Researcher: What is the target, and what are we starting from?

Modeller: The target is a DNA-binding transcriptional regulator of the MarR family from Arthrobacter, possibly one domain of it. The binder is a nanobody, numbered sequentially along the chain.

Target sequence: MPMGYWVRRLDASLQAQLDSTLARVHLSRRQWQVLDTLSAAPVTPAEIRDALRPFNAADGGGGQERDLAALVRRGLVLLLDDRLALTEAGSALRSEAAGLVEAARRELTAGIGADEYSIAVSVLERMSNNADRLASR
Starting nanobody: QVQLVESGGGLVQPGGSLRLSCAASRSIFSNQLVGWYRQAPGKERESVASHFGDGPPNYADSVKGRFTISRDNAKNTVYLQMNSLKPEDTAVYYCTTLNFRILELSWGQGTQVTVSS

Predicted structure:
């Protein structure tokens, strides 16, 4: 099968796997990004907006409203003065999710050597750059 | 930009009640976290109450059982019912909204509440 087939199949499988892993703890990828960002420190709404920018291009921002509202409703995130912060429950859930994500990542690379993985990443990056150059012609 | 105007503050004796109102210039209920904060002289601002959607409100421990946040969607207005007022409730009270779609936080100019024996 050509490389393009495997790239599309792997990308879809990786996204589905991450979604499935986060679903075990009732989180979307956007919600995970918020909890992970807040695990370091309380941050302003503007800082959360910056962290979520990659997700919002896909759905015009409707998913952001829904996902953020759910985090507040579930008691995982609260507003302290001008900053969003994790609650105790939010911190615990973030830690649990992080463990599951790491375990899943380890399973996905089972039987694949670190050198093999590094070469594959390098090849994909280089081909992506070449493709970008061709598209700009 | 939503504009918020607080009203209903004033002077009241300990044990009394007041109802604060926060009128919004446009609808704030479908996509905004609404809240009340207060700041006493010489102290940091603190959260008093907040509410989103049809979920349960949240309250600071110091006001639980005495204060109730509510809203009237038809009037674009948020309320804070304050019962059993104490001198330590004396502060400027601010209405706030956080719009989750654009992550914009808005504040009113505040209304003074004074509880004096």
């Amino acid at each position: 099968m050509p490389m393009g087939y495997w790239v599309r199949r792997l990308d879809a499988s990786l996204q589905a796997q991450l979604d499935s892993t986060l679903a075990r703890v009732h989180l979307s990828r956007r919600q995970w990004q918020v909890l992970d960002t807040l695990s370091a420190a309380p941050v302003t709404p503007a800082e959360i907006r910056d962290a979520l920018r990659p997700f919002n291009a896909a759905d015009g921002g409707g998913g952001q409203e829904r996902d953020l509202a759910a985090l507040v409703r579930r008691g995982l995130v609260l507003l302290l003065d001008d900053r969003l912060a994790l609650t105790e429950a939010g911190s615990a859930l973030r830690s649990e999710a992080a463990g599951l994500v790491e375990a899943a990542r380890r399973e996905l690379t089972a039987g694949i050597g670190a050198d093999e993985y590094s070469i594959a990443v390098s090849v994909l990056e280089r081909m992506s750059n070449n493709a970008d150059r061709l598209a700009s012609r | 930009q939503v504009q918020l105007v607080e009203s209903g503050g004033g002077l009241v004796q300990p044990g009394g009640s007041l109802r604060l109102s926060c009128a919004a210039s446009r609808s704030i209920f479908s996509n905004q976290l609404v809240g009340w904060y207060r700041q006493a002289p010489g102290k940091e601002r603190e959260s008093v109450a907040s509410h989103f959607g049809d979920g349960p409100p949240n309250y600071a421990d110091s006001v639980k059982g005495r204060f109730t946040i509510s809203r009237d969607n038809a009037k674009n207005t948020v309320y804070l019912q304050m019962n059993s007022l104490k001198p330590e409730d004396t502060a400027v009270y601010y209405c706030t909204t956080l719009n989750f779609r654009i992550l914009e936080l808005s504040w009113g100019q505040g209304t003074q509440v004074t509880v004096s024996s």

Every structure and every effect we discuss comes out of a structure prediction model; none has been confirmed by experiment.

Researcher: How does the starting design sit?

Modeller: CDR3 does most of the work. F100 lies against target E65, L68, A69 and V72, and L103 against P45, I48, R49 and L68. L98 touches P45, and L105 touches D82. R101 rests on E65, while the backbones of F100 and R101 hydrogen-bond to Q64. From the other loops, N31 meets E65, L33 meets L79, and F52 meets A69 and R73. In the framework, R45 forms a salt bridge with target D81, and Y37 contacts L79 and D81.

Researcher: Take the mutant with L33I in CDR1 and L103M in CDR3. What happens?

Modeller: It is predicted to bind more tightly, so both substitutions enter the baseline. I33 keeps L79 and adds V72; M103 keeps all of L103's contacts. Both remain greasy side chains on a greasy surface, which probably suits them, but the pair can't be split. Nearby, L98 also reaches L79, and Y37 loses a hydrogen bond to the L79 backbone.

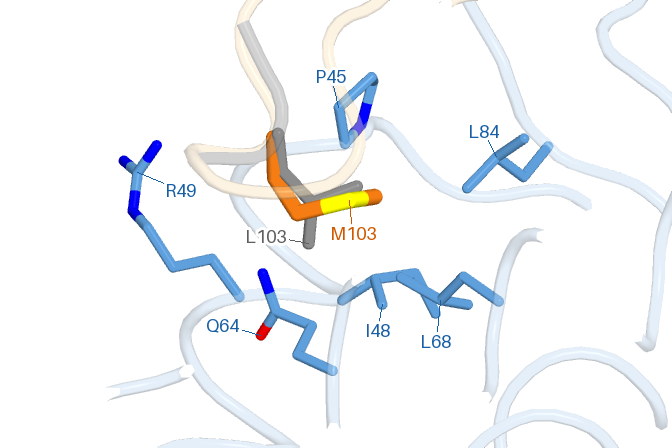
L103M, with the old side chain in gray, the new one in orange and target residues P45, I48, R49 and L68 in blue. Each close-up shows one of several predicted models, with close polar atoms joined by dashes; a bond that most other predictions lack is treated as absent in the text.

Researcher: Next, two CDR3 substitutions together: L98R and R101F.

Modeller: This mutant underperforms in silico by a wide margin, and the baseline stays. Neither new side chain settles into a reliable position. L98 had been touching P45 and L79, and R101 had a salt bridge with E65. The likely problem is that charge arrives at a greasy spot while the charge facing E65 disappears.

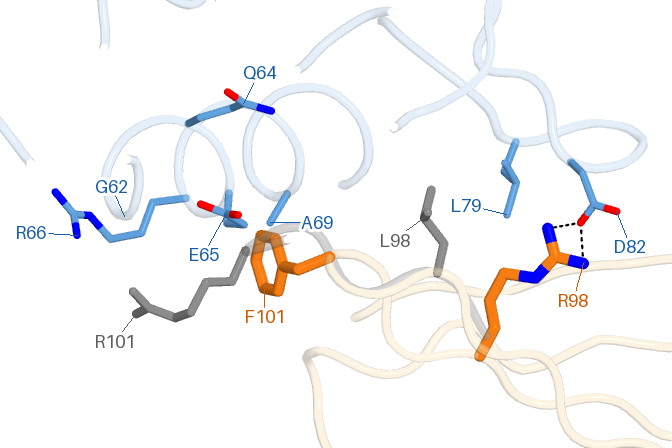
L98R and R101F, near target residues Q64, E65 and L79.

Researcher: What if I33L restores the original CDR1 residue, alongside F100T in CDR3?

Modeller: That is expected to hurt badly, and neither substitution is kept. The prediction no longer places the binder with confidence. F100 had been covering L68, A69 and V72, where threonine is smaller and more polar. Since L33 was tolerated in the starting design, F100T looks the likelier culprit, though nothing isolates it.

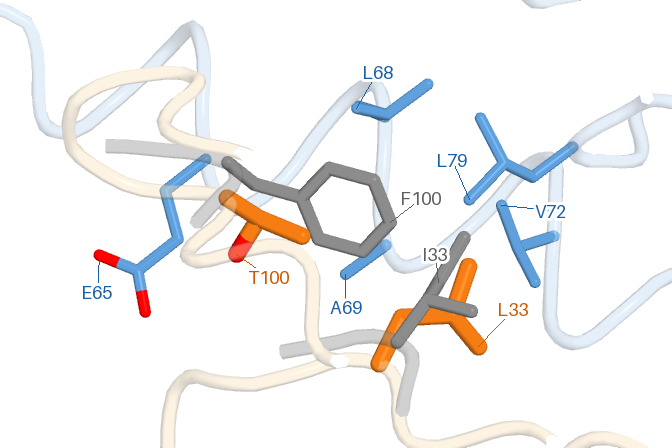
I33L and F100T, near target residues L68, A69, V72 and L79.

Researcher: And M103S with L105H, both in CDR3?

Modeller: Much weaker binding is predicted, so the baseline is unchanged. M103 had filled a patch formed by P45, I48, R49 and L68, and L105 had touched P45, L79 and D82. With polar replacements at both positions, the interface is no longer modelled reliably. Lost greasy contact is the probable reason, with the blame undivided.

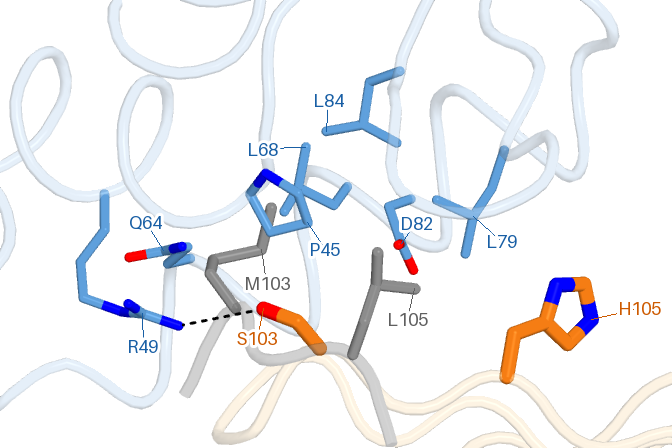
M103S and L105H, near target residues P45, R49, L68 and D82.

Researcher: Now aromatics in CDR3: L98W and R101Y.

Modeller: The mutant falls far behind the baseline in silico and is dropped. L98 sat against P45 and L79; R101 paired with E65. No dependable placement emerges for W98 or Y101. Tyrosine cannot replace arginine's positive charge, which may be part of the trouble, as may tryptophan's bulk.

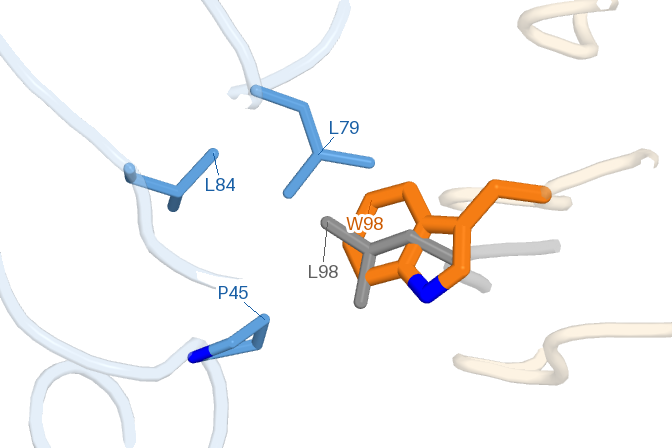
L98W, near target residues P45, L79 and L84.

Researcher: Does R101W with M103Y fare any differently?

Modeller: No, it is also predicted to bind far more weakly, and the baseline holds. R101 again gives up its salt bridge with E65, and M103 its place among P45, I48, R49 and L68. The new contacts can't be read with confidence. A missing positive charge opposite E65 is a reasonable inference, but M103Y could matter just as much.

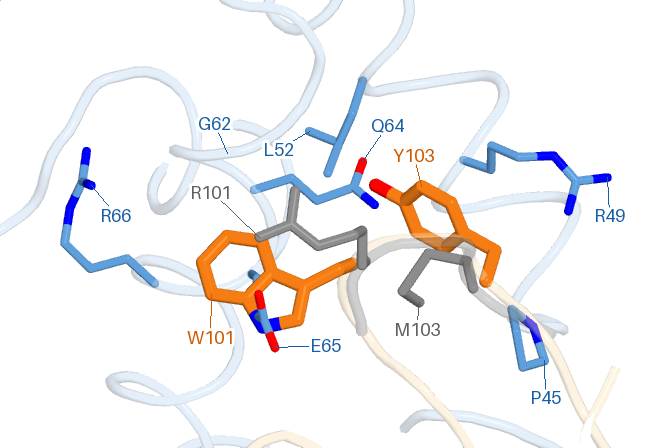
R101W and M103Y, with the mutant laid onto the earlier design's pose, near target residues P45, R49, Q64 and E65.

Researcher: Consider G55A in CDR2 with F100L in CDR3.

Modeller: This one outperforms the baseline in silico, and both substitutions carry forward. A55 now touches R73, where G55 made no steady contact. L100 keeps L68, A69 and the backbone hydrogen bond to Q64, but gives up E65 and V72. Leucine is smaller than phenylalanine yet still greasy, which seems to be enough here. The contacts don't show which substitution helps.

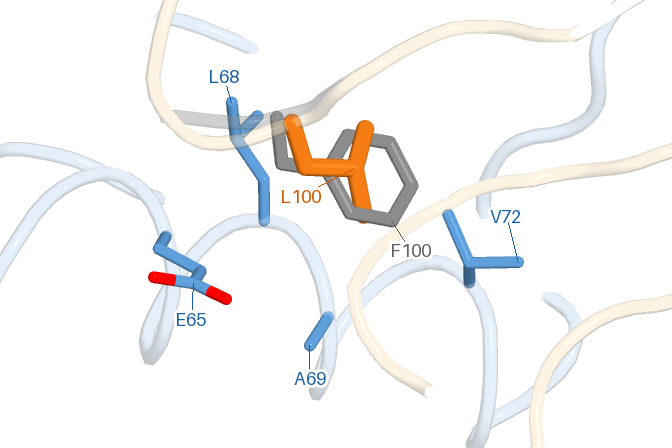
F100L, near target residues E65, L68, A69 and V72.

Researcher: What about F52I in CDR2 with R101K in CDR3?

Modeller: The prediction is essentially level with the baseline, so neither is adopted. I52 stays on A69 and V72 and adds R73. K101 still lies against E65 and keeps its backbone hydrogen bond to Q64, although the salt bridge is gone. Both replacements preserve the character of the original side chain, greasy at 52 and positive at 101, which may explain the small effect.

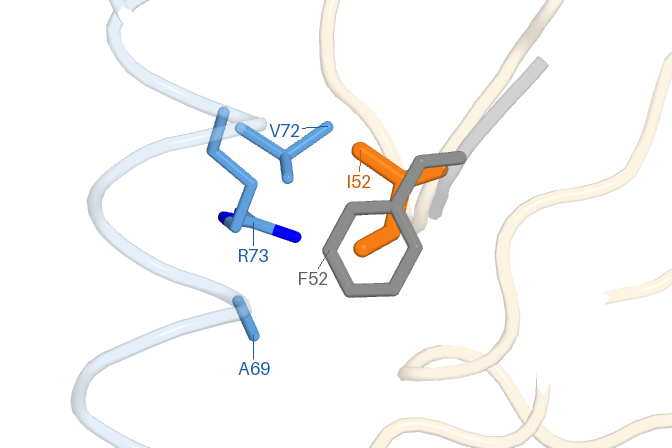
F52I, near target residues A69, V72 and R73.

Researcher: Now charges in the first two loops: I33K in CDR1 and F52D in CDR2.

Modeller: Weaker binding is predicted, and the baseline remains. The binder also takes up a different pose: K33 hydrogen-bonds to T109, and D52 forms a salt bridge with R106. In the baseline, I33 touches V72 and L79, while F52 touches A69 and V72. Charged side chains probably fit that greasy surface poorly, and the contacts gained elsewhere don't make up for it.

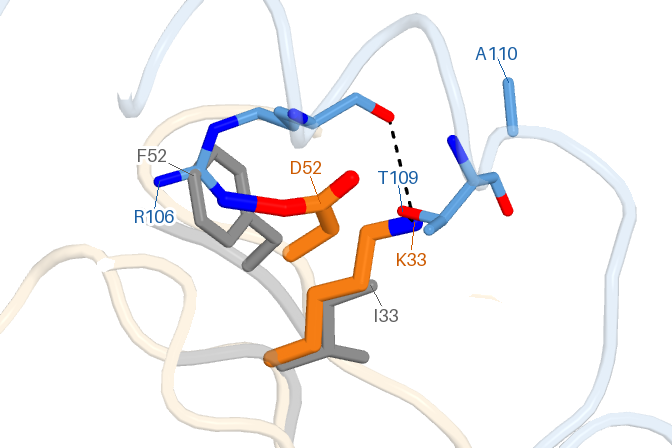
I33K and F52D, with the old binder laid onto the new pose, near target residues R106 and T109.

Researcher: L98A with L105K, then, both in CDR3. Could the lysine pair with D82?

Modeller: No such pairing is seen with any confidence, and the mutant is expected to bind far more weakly. The baseline stays. L98 had reached P45, L79 and L84, and L105 had rested on D82. Alanine offers much less greasy surface than leucine, and lysine swaps a greasy side chain for a charged one. Either loss could contribute.

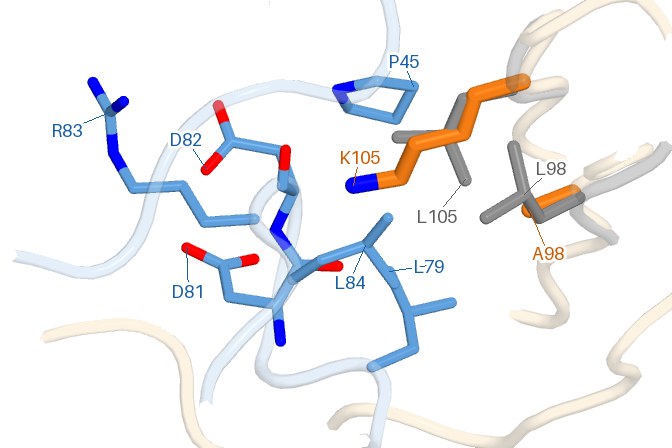
L98A and L105K, with the mutant laid onto the earlier design's pose, near target residues P45, L79, D82 and L84.

Researcher: Try a milder change at one of those positions: L98I, with L105D.

Modeller: The mutant still underperforms by a large margin in silico and isn't kept. I98 holds on to P45 and L79 but loses L84. D105 has no steady contact at all, where L105 had touched D82. An acidic side chain next to acidic D82 should be repelled, a plausible reason, though L98I may add to the loss.

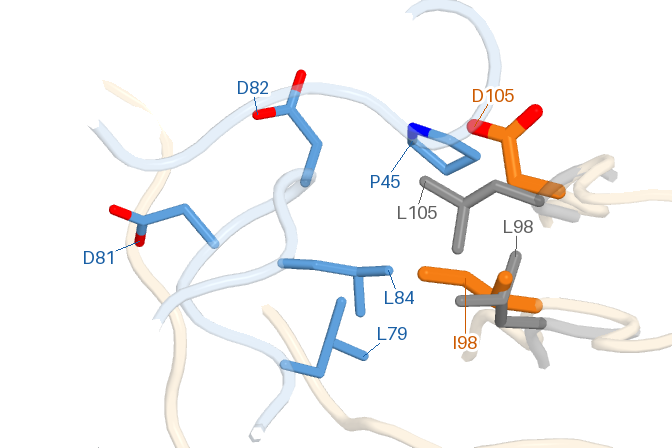
L98I and L105D, near target residues P45, L79, D82 and L84.

Researcher: What does R101H with I102W do in CDR3?

Modeller: It is predicted to bind more weakly, so the baseline doesn't change. H101 keeps the backbone hydrogen bond to Q64 but loses its hold on E65. W102 makes only marginal contact with R49, and the backbone hydrogen bonds from 102 and 103 to R49 vanish. Histidine carries less positive charge than arginine at neutral pH, which fits the lost salt bridge.

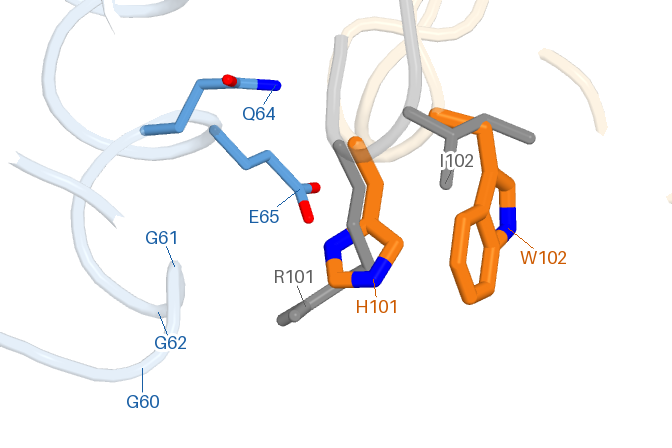
R101H and I102W, near target residues Q64 and E65.

Researcher: And F52Y in CDR2 with R101S in CDR3?

Modeller: A large loss is predicted, and both are left out. Y52 keeps A69 and V72 and even gains R73. S101 hydrogen-bonds to E65 but can't form a salt bridge, being short and uncharged. That points towards position 101, yet the surviving contacts don't fully explain so steep a drop.

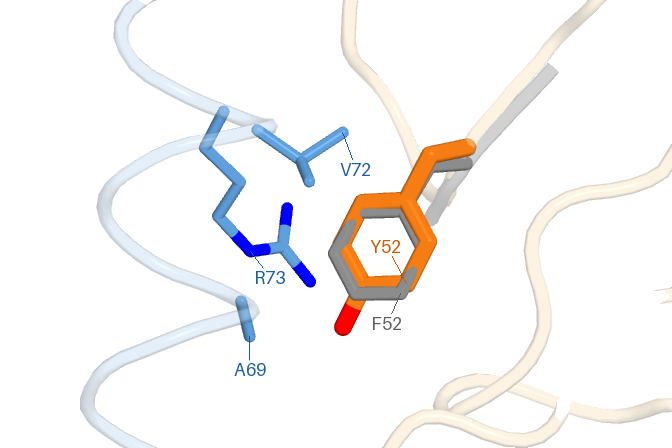
F52Y, near target residues A69, V72 and R73.

Researcher: Next, L100I with L105R, again in CDR3.

Modeller: This mutant is expected to do far worse than the baseline, which stands. L100 had covered L68 and A69, and L105 had touched D82; neither replacement is placed reliably. Arginine puts charge where a greasy side chain had been, a likely handicap despite the acidic neighbour. The part played by L100I remains unknown.

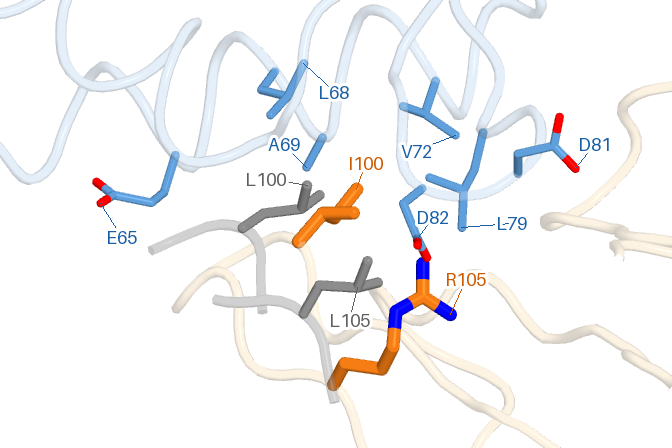
L100I and L105R, near target residues L68, A69 and D82.

Researcher: Finally for CDR2, F52I again, now with G53S?

Modeller: This pair is predicted to bind more tightly, and both substitutions join the baseline. I52 keeps A69 and V72 and gains R73. The backbones of S30 and S53 now hydrogen-bond to R73, as does the N31 side chain. The backbone hydrogen bonds from I102 and M103 to R49 are lost, so the gain around R73 presumably outweighs them. F52I made little difference alongside R101K, but G53S was never tested alone.

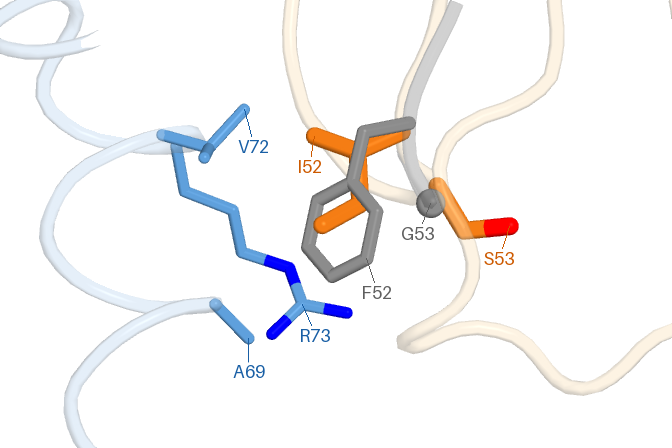
F52I and G53S, near target residues A69, V72 and R73.

Researcher: So which design ends up best overall?

Modeller: This last mutant, predicted to be far better than the starting design. It carries L33I, F52I, G53S, G55A, F100L and L103M.

Final nanobody: QVQLVESGGGLVQPGGSLRLSCAASRSIFSNQIVGWYRQAPGKERESVASHISDAPPNYADSVKGRFTISRDNAKNTVYLQMNSLKPEDTAVYYCTTLNLRIMELSWGQGTQVTVSS

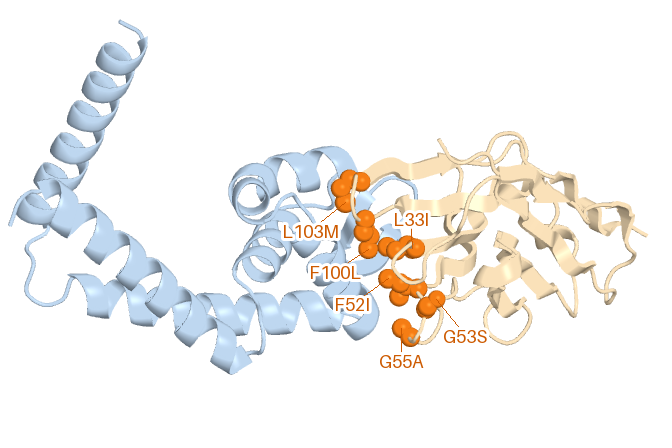
The whole final complex, with the target in pale blue, the binder in pale orange and the side chains that differ from the start as orange spheres.

Researcher: What does this target want from a binder?

Modeller: The predictions favor a greasy core with well-placed charge at its edge. Position 100 needs a greasy side chain over L68 and A69: leucine and phenylalanine both serve, while threonine appeared in a much weaker pair. M103 suits the patch around P45, I48, R49 and L68; mutants with serine or tyrosine there did far worse. I33 fits V72 and L79, and I52 fits A69, V72 and R73. Charge at those two positions came with a weaker, shifted pose.

Keep L98 and L105. Every mutant that changed either one lost heavily, though always with a second substitution. At 105, even positive side chains near D82 didn't help.

At 101, keep a long, positive side chain beside E65. Lysine was tolerated, whereas aromatics, histidine and serine all appeared in weaker mutants. R45 keeps its salt bridge with D81 throughout the accepted designs, so it is sensible to leave it alone. Around R73, small residues at 53 and 55 accompany the improved predictions, but their separate contributions remain open.